An aspartate on a helix, flanked by hydrophobic side chains, marks the site that this antibody Fv faces on FliS, a flagellar secretion chaperone from Bacillales. All structures and binding effects described here are computed predictions, not measurements.

Target sequence: MGARTSAAAYQQNAFQTASPGELTLMLYNGCLKFIRLSVNAVEKNDYEAKNINVTKAQKIIRELMVTLRVENETTQQMLQLYDFAYDALVRANINNDVNALEEAASIITDFRDTWKEVIMIDRKQRHGSGVNR

Starting design: VH: QVQLVQSGAEVKKPGASVKVSCKASGYTFTSYGMNWVRQAPRQGLEWMGMIIILPGITRYAQKFKDRVTMTRDTSTSTVYMELSSLRSEDTAVYYCARSGRLLFLADYMDYWGQGTLVTVSS VL: DIVMTQTPLSLSVTPGQPASISCRSSESVVGFGNLTFLYWYLHKPGQPPQLLIYLASIRHSGVPDRFSGSGSGTDFTLKISRVEAEDVGVYYCMQSKSDQLTFGGGTKVEIK

Structure prediction before any mutation:
């Protein structure tokens, strides 16, 4: 079982099946946490803390990009949005740009909220059937 | 409250271009996308394309891809649709309609503009 | 492109009676997250279209509970349990599973 195949199938299946999607949700929430800490660090002129937290956020986005199986227009659009968020974090880190941090956070928030809906809809479908509990 | 206000009616000759605007208010403009849908007389609804405001990614219906351009101006919260090489069959009411950025979940055109009549005649 | 086929083309209903509109897609509209990217719109005379149902079965905010959507895969139904005068207009289904959004041909609902 190749790690690439399993990781790509996990991200793709997590959006399609919603069965155990909590890891993906944790990645989005973790990314947003590091972006928030980066904003705080820039506001305090703590550029070492800013660099550490921006780097952690970038690592999460890169993992999301590398594991995404691009096979249709929808997954291509997801990749374009992840790439935009990554580039915004690069700009933010170079320029101490809070607006760029907030652009990245806006994109990742859309993914997190969408993922919450996918999990909720999947849970309702299983609960509604009731038979397999 | 979400509001989409479009530019006024236009009369054009065949071969000309038209640019319809759609000004958005009542929500965070950059967090959404905008679709354009038209309806010719006695016809159904026809999707023309969409733009994701941030970062400006467009997707066009195959029928219009060579003639349509969608742009936005974030400073005025306005989306534009330009249709070139107009023909009489382009006579229609043109609507803007809001959707979320992630087309696979939130692309459902929940709020619509009032429509802009474009008439193409010689 | 995914072709959306609606039946009937028109429907004349006595007020208070139920109505049912069918929409069939040329291929599955089930996509990411096993969500069904199927939507219903109502285009009333003199107004822009309005969203009724999204993701096949979820009513948009403010839509009366007499409207319900159901179906799976390629077969979908919009039901109006008791048609009222304000329900007159043309109903459209739409899919967003592909990057080429397509509408059904429309079903005109009238009051007898």
């Amino acid at each position: 079982m190749g790690a690439r195949t399993s990781a790509a199938a996990y991200q793709q299946n997590a959006f399609q099946t919603a069965s155990p999607g909590e890891l993906t949700l944790m990645l989005y929430n973790g990314c947003l946490k590091f972006i928030r800490l980066s904003v705080n660090a820039v506001e305090k002129n703590d550029y070492e803390a800013k660099n550490i937290n921006v780097t952690k956020a970038q690592k999460i986005i890169r993992e999301l990009m590398v594991t995404l199986r691009v096979e249709n227009e929808t997954t291509q659009q997801m990749l374009q949005l992840y790439d935009f968020a990554y580039d915004a974090l690069v700009r933010a880190n170079i320029n101490n740009d809070v607006n760029a941090l907030e652009e990245a956070a806006s994109i990742i928030t859309d993914f997190r909220d969408t993922w919450k809906e996918v999990i909720m809809i999947d849970r309702k479908q299983r609960h509604g059937s009731g038979v397999n509990r | 409250q979400v509001q989409l206000v479009q530019s006024g009616a236009e009369v054009k000759k065949p071969g000309a271009s038209v640019k319809v605007s759609c000004k958005a208010s009542g929500y965070t403009f950059t967090s959404y996308g905008m679709n354009w849908v038209r309806q010719a007389p006695r016809q159904g609804l026809e999707w023309m394309g969409m733009i994701i405001i941030l970062p400006g990614i467009t997707r066009y219906a195959q029928k219009f891809k060579d003639r349509v351009t969608m742009t936005r101006d974030t400073s005025t919260s306005t989306v534009y649709m330009e249709l070139s090489s107009l023909r009489s069959e382009d006579t229609a009411v043109y609507y803007c309609a809001r959707s979320g950025r992630l087309l696979f979940l939130a692309d459902y055109m929940d709020y619509w503009g009032q429509g802009t009549l474009v008439t193409v005649s010689s | 492109d995914i072709v959306m086929t609606q039946t009937p083309l028109s429907l004349s209903v006595t007020p208070g009676q139920p109505a049912s509109i069918s929409c069939r897609s040329s291929e599955s509209v089930v996509g990411f997250g096993n969500l069904t990217f199927l939507y219903w719109y109502l285009h009333k005379p003199g107004q822009p279209p309005q969203l009724l149902i999204y993701l096949a079965s979820i009513r948009h905010s403010g839509v009366p509970d007499r409207f319900s959507g159901s179906g799976s895969g390629t077969d979908f139904t919009l039901k109006i349990s008791r048609v009222e005068a304000e329900d007159v207009g043309v109903y459209y289904c739409m899919q967003s599973k592909s990057d080429q959004l397509t509408f059904g041909g429309g079903t005109k609902v009238e009051i007898k």

Numbering runs sequentially along each chain rather than by an antibody scheme. Antibody residues are marked heavy-chain or light-chain, and all others belong to FliS.

Q: Step 1 makes heavy-chain L102F and L103Y in CDR-H3. The first leucine rests against Asp110, Phe111 and Thr114, while the second has no steady contact. How do aromatics fare?

A: The variant scores below the start, which is kept. The phenylalanine adds Leu81 to the old contacts and the tyrosine grazes Thr74 and Gln77, so the contacts do not explain the decline.

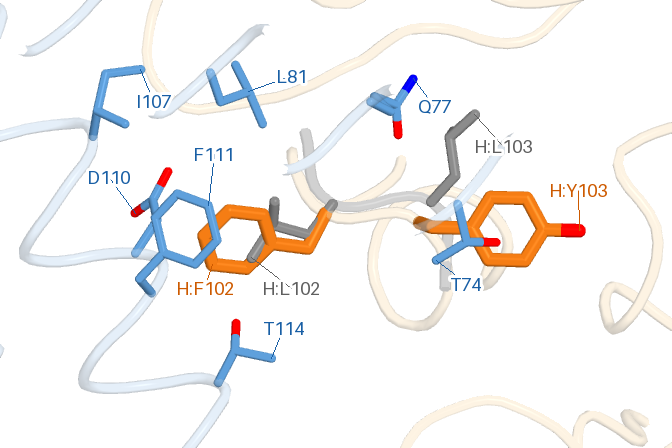
Heavy-chain L102F and L103Y near Leu81, Phe111 and Thr114, with old side chains gray, new ones orange and target residues blue. The close-ups each come from a single predicted structure, whose polar contacts are dashed; the text counts only contacts that most of the models share.

Q: Step 2 makes light-chain G33F and T36S in CDR-L1. The glycine only brushes Phe15, Gln16 and Val118, and the threonine has no lasting contact. What follows?

A: The modelled interface improves, and both mutations carry forward. The new ring lies against Trp115 and Val118, while the serine stays out of contact. Light-chain Tyr54 gains a hydrogen bond to Glu117, and light-chain Ile58 meets Ile121. Covering hydrophobic surface is the likely benefit, though neither mutation is tested alone.

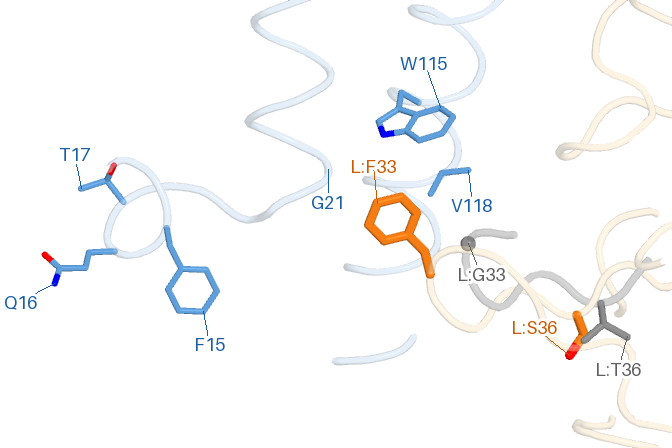
Light-chain G33F and T36S, shown with Phe15, Trp115 and Val118.

Q: Step 3 pairs heavy-chain I53P, at a CDR-H2 position without steady contact, with heavy-chain L102I, where leucine meets Asp110, Phe111 and Thr114. How does it compare?

A: It ranks lower than the best design so far. The isoleucine keeps the same partners and the proline finds none. Heavy-chain Phe104 trades Thr74 and Gln77 for Thr114 and Trp115, suggesting that CDR-H3 settles differently.

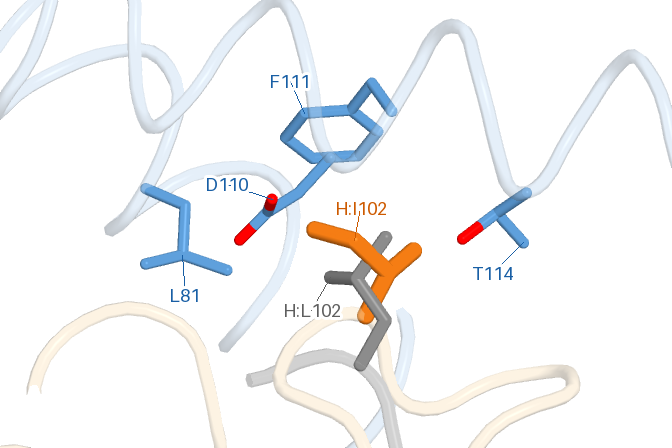
Heavy-chain L102I beside Asp110, Phe111 and Thr114.

Q: Step 4 combines heavy-chain L102I, on that same patch, with light-chain K97R in CDR-L3, where lysine skims Thr74. What is the result?

A: The pair underperforms in silico and is dropped. The isoleucine retains the leucine's contacts and the arginine skims Asn72, but the pose shifts and light-chain Leu35 leaves Ile121. Branching next to the backbone may fit heavy-chain position 102 less well.

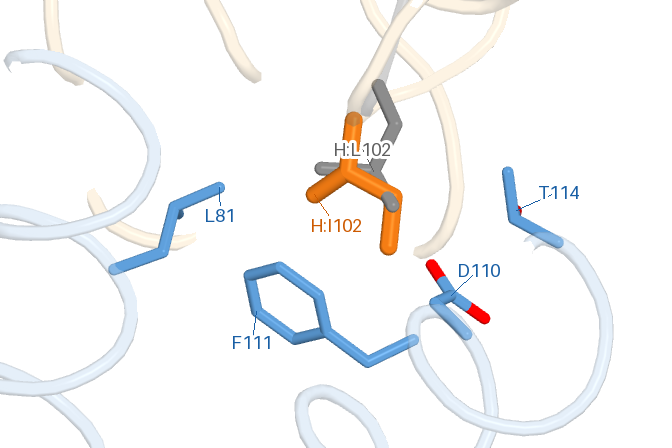
Heavy-chain L102I among Leu81, Asp110, Phe111 and Thr114.

Q: Step 5 makes heavy-chain P55A in CDR-H2, light-chain G31Y in CDR-L1 and light-chain I58T in CDR-L2. The proline touches Phe84, the glycine has no steady partner, and the isoleucine meets Ile121. What happens?

A: This variant ranks higher, and all three mutations stay. The tyrosine hydrogen-bonds to Asn72 and leans on Thr74, the alanine keeps Phe84, and the threonine hardly reaches Ile121. Heavy-chain Ile52 and Leu54 gain Leu81 and Ile107, respectively. A ring with a hydroxyl plausibly suits this polar edge, but the credit cannot be divided.

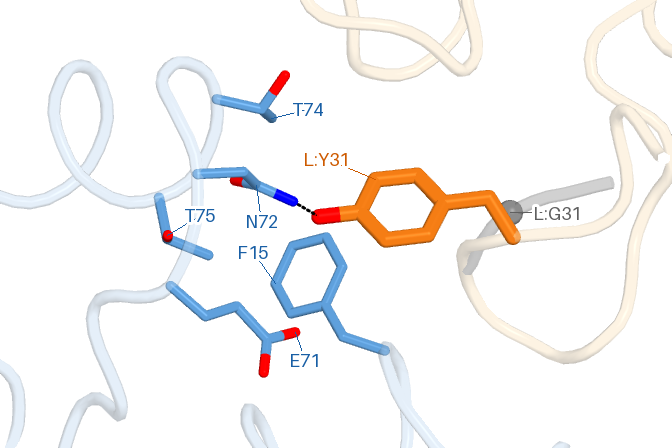
Light-chain G31Y near Glu71, Asn72 and Thr74.

Q: Step 6 makes heavy-chain L54H and R101Y. The CDR-H2 leucine contacts Phe84, Glu103 and Ile107. The CDR-H3 arginine forms a salt bridge with Asp110, hydrogen-bonds to the side chain and backbone of Ser106, and lies along Ser106 and Ile107. What do rings do here?

A: The design scores far below the best so far, and no reliable pose emerges. Tyrosine cannot replace the charge pairing, and histidine brings polarity to a largely hydrophobic contact, so either could be responsible.

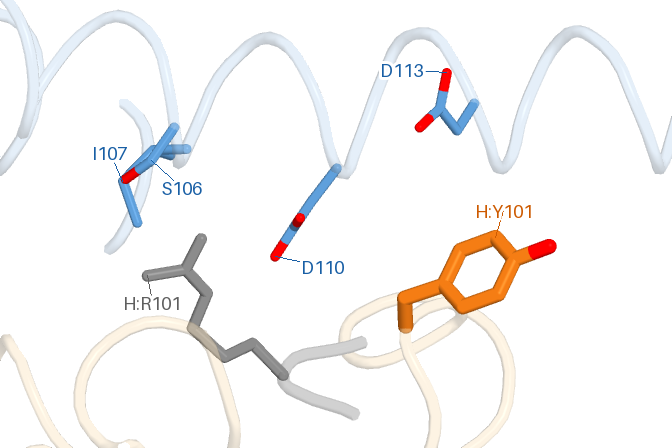
Heavy-chain R101Y, laid onto the earlier design's pose, beside Ser106, Ile107 and Asp110.

Q: Step 7 joins heavy-chain I53P and L102I with light-chain K97R. Of the old residues, only the leucine now has steady contacts, with Asp110, Phe111 and Thr114. How does the trio do?

A: It is computed to be unfavorable and is set aside. The isoleucine holds the same neighbors, and the other two gain none. Heavy-chain Leu105 moves from Thr74 and Met78 to Thr114, again hinting at a rearranged loop.

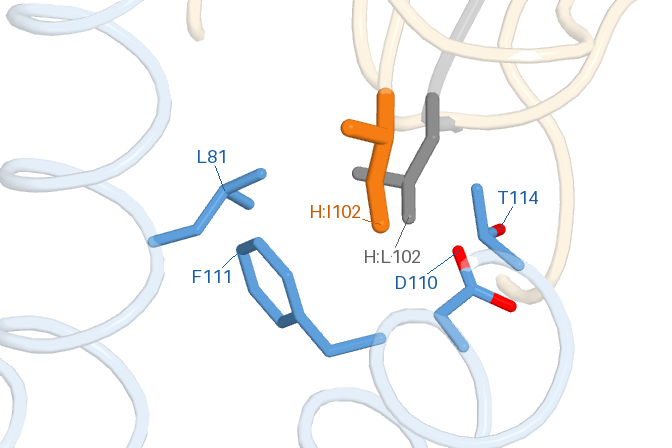
Heavy-chain L102I with Leu81, Asp110, Phe111 and Thr114.

Q: Step 8 makes heavy-chain L102I, F104A and L105I in CDR-H3. The first leucine has its usual partners, the phenylalanine touches Thr74, and the second leucine touches Thr74 and Met78. What is the effect?

A: The modelled interface deteriorates sharply. Heavy-chain Ile102 keeps only Asp110, the alanine has no steady contact, and heavy-chain Ile105 turns to Trp115. Heavy-chain Arg59 also loses its hydrogen bond to Gln77. The smaller, reshaped loop probably fills the space between the helices poorly.

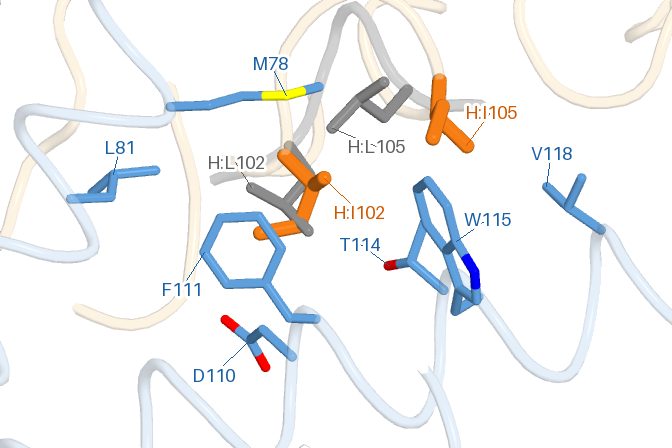
Heavy-chain L102I and L105I near Met78, Asp110 and Trp115.

Q: Step 9 replaces two phenylalanines through heavy-chain F104L and light-chain F32M. The first ring rests on Thr74, and the second, in CDR-L1, on Val118. Where does this rank?

A: It ranks far lower. The leucine reaches Thr74 and Met78, but the methionine has no steady contact. Heavy-chain Arg101 loses both Ile107 and its salt bridge to Asp110, so one or both rings may help position the wider interface.

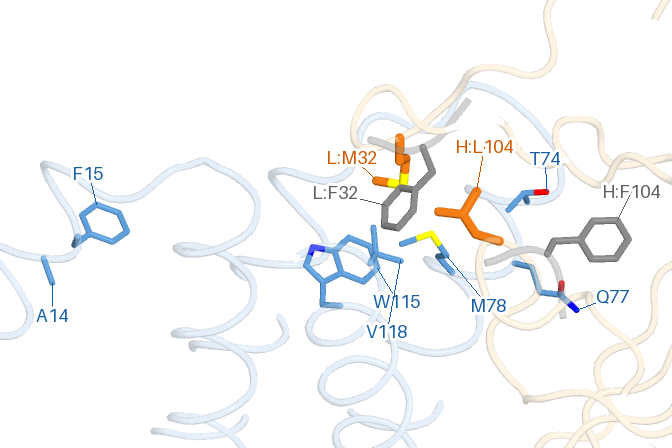
Heavy-chain F104L and light-chain F32M with Thr74, Met78 and Val118.

Q: Step 10 makes heavy-chain R101G and light-chain Y31G. The arginine engages Ser106, Ile107 and Asp110, and the tyrosine engages Asn72 and Thr74. What comes of glycine at both?

A: The variant underperforms heavily in silico and cannot be placed with confidence. Glycine offers no side-chain bonds and loosens loops, which likely matters at either position.

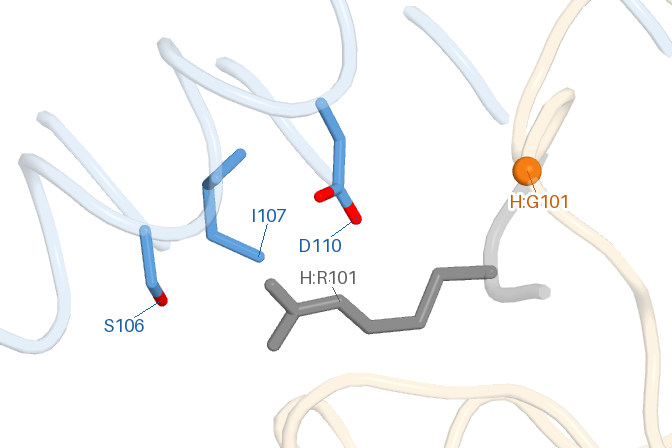
Heavy-chain R101G, superimposed on the earlier design's pose, near Ser106, Ile107 and Asp110.

Q: Step 11 makes heavy-chain I57L and light-chain T58N. The CDR-H2 isoleucine sits against Gln80 and Leu81, and the threonine grazes Ile121. How does the design respond?

A: The pair is computed to be strongly unfavorable, although both positions keep their contacts. Light-chain Leu55 and Ser57 lose their hydrogen bonds to Gln125, and heavy-chain Leu105 exchanges Thr74 for Trp115. These indirect changes may account for the drop.

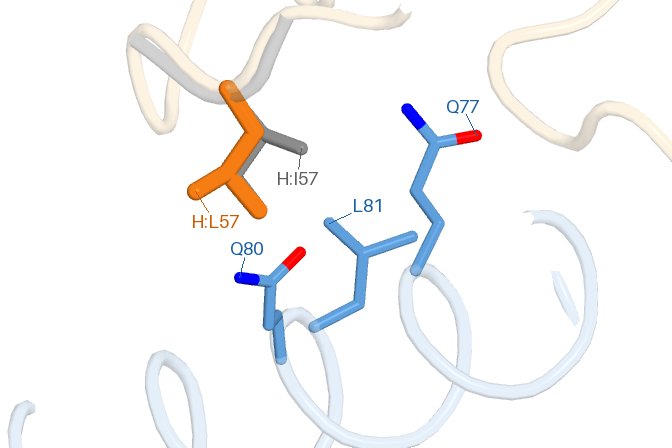
Heavy-chain I57L beside Gln77, Gln80 and Leu81.

Q: Step 12 repeats heavy-chain I57L, at Gln80 and Leu81, with light-chain F32H and F33S. The first phenylalanine touches Val118, while the second nestles among Gly21, Trp115, Val118, Ile119 and Asp122. What is predicted?

A: It scores far below the best design so far, with no dependable pose. Polar replacements would presumably cover the hydrophobic patch around Trp115 poorly, though the heavy-chain mutation may contribute.

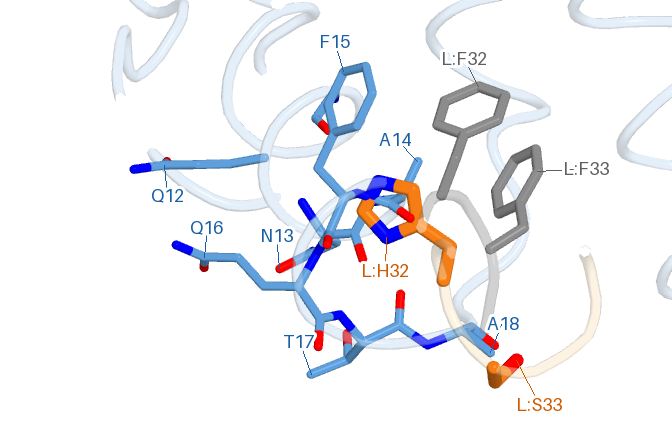
Light-chain F33S and F32H, laid onto the earlier design's pose, near Gln11 through Ala18.

Q: Step 13 makes light-chain F33I and L55Y. The phenylalanine occupies the Trp115 patch, and the CDR-L2 leucine touches Ile121 while its backbone hydrogen-bonds to Gln125. How do these exchanges fare?

A: They rank far lower, and the pose is uncertain. Isoleucine is hydrophobic but may lack the ring's reach and flat face, while tyrosine may crowd Ile121.

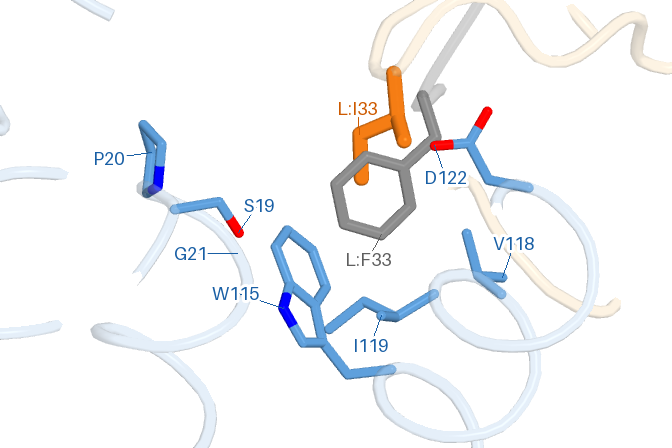
Light-chain F33I among Gly21, Trp115, Val118, Ile119 and Asp122.

Q: Step 14 makes light-chain F37Y in CDR-L1 and light-chain S96T in CDR-L3. Neither old residue has steady contact with FliS. What happens?

A: The variant outperforms the best design so far in silico, and both mutations are kept. Neither new residue makes steady contact, so the contacts leave the gain unexplained. Heavy-chain Arg101 stops packing against Ser106 but retains its hydrogen bonds and salt bridge.

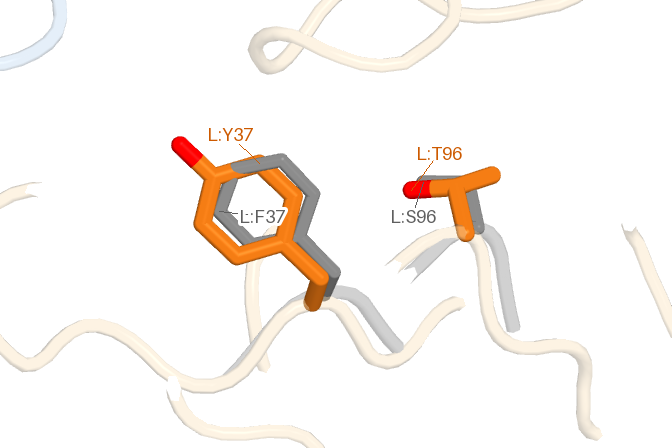
Light-chain F37Y and S96T, with no target residue close enough to draw.

Q: Step 15 makes heavy-chain L54I and I57V with light-chain Y54F. The leucine meets Phe84, Glu103 and Ile107, the isoleucine meets Gln80 and Leu81, and the framework tyrosine hydrogen-bonds to Glu117. What results?

A: The modelled interface deteriorates markedly. The new isoleucine keeps only Ile107 and the valine only Gln80. The phenylalanine, lacking a hydroxyl, leaves Glu117 for Ile121. Thinner packing and the missing hydrogen bond probably add up.

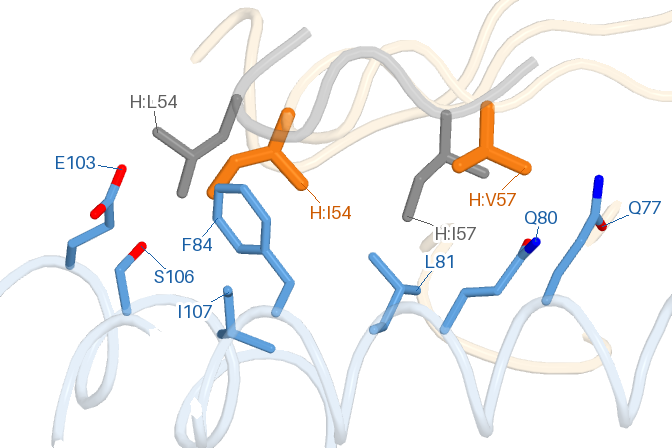
Heavy-chain L54I and I57V near Gln80, Leu81, Phe84 and Ile107.

Q: Step 16 makes heavy-chain R101Y, F104H and L105S. The arginine engages Ser106, Ile107 and Asp110, the phenylalanine Thr74, and the leucine Thr74 and Met78. How does this loop score?

A: It scores far below the best design so far and yields no trustworthy pose. Losing the positive charge along with hydrophobic bulk is the likely cause.

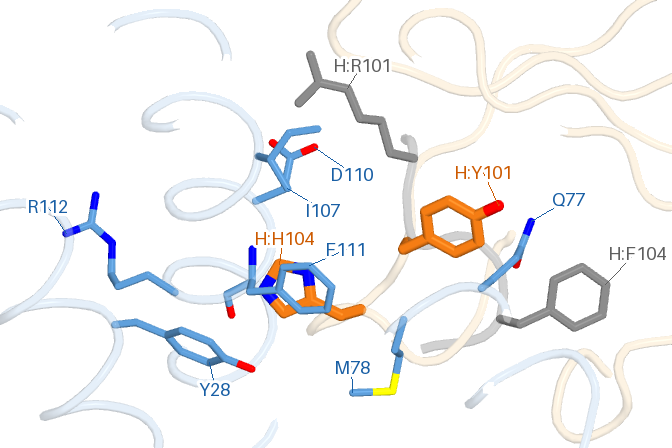
Heavy-chain F104H and R101Y, overlaid on the earlier design's pose, near Met78, Ile107 and Asp110.

The best design overall comes from step 14 and ranks far higher than the start, with a confidently predicted interface. It carries heavy-chain P55A and light-chain G31Y, G33F, T36S, F37Y, I58T and S96T.

Final design: VH: QVQLVQSGAEVKKPGASVKVSCKASGYTFTSYGMNWVRQAPRQGLEWMGMIIILAGITRYAQKFKDRVTMTRDTSTSTVYMELSSLRSEDTAVYYCARSGRLLFLADYMDYWGQGTLVTVSS VL: DIVMTQTPLSLSVTPGQPASISCRSSESVVYFFNLSYLYWYLHKPGQPPQLLIYLASTRHSGVPDRFSGSGSGTDFTLKISRVEAEDVGVYYCMQTKSDQLTFGGGTKVEIK

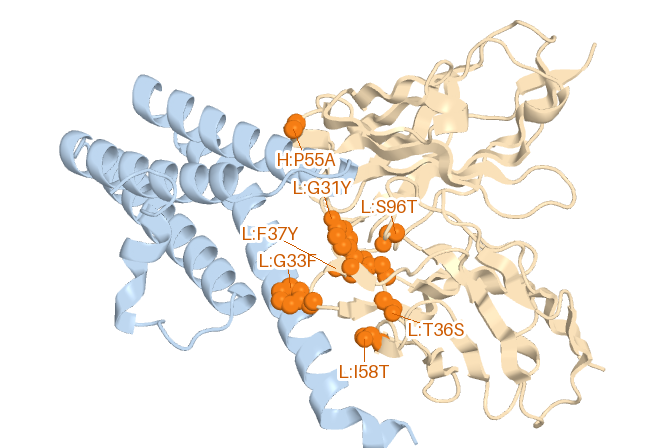
The final complex, with FliS pale blue, the antibody pale orange and side chains that differ from the start as orange spheres.

Against FliS, the predictions favor hydrophobic coverage of the helices, framed by polar bonds. Because mutations always come in groups here, preferences at single positions are inferences.

On the heavy-chain side, they favor arginine at 101 for Asp110 and Ser106, leucine at 102 for Phe111 and Thr114, and phenylalanine at 104 with leucine at 105 around Thr74 and Met78. Heavy-chain Leu54 and Ile57 cover the surface around Leu81 and Phe84.

On the light-chain side, they favor phenylalanine at 33 for the Trp115 and Val118 patch, another at 32, and tyrosines at 31 and 54 to hydrogen-bond with Asn72 and Glu117. The CDR-L2 bonds to Gln125 also appear worth preserving.

The predictions disfavor removing the charge that faces Asp110, and replacing the hydrophobic residues at heavy-chain 104 and 105 or light-chain 32 and 33 with smaller or polar ones. Even swaps between leucine and isoleucine deserve caution, since every variant containing one ranks lower.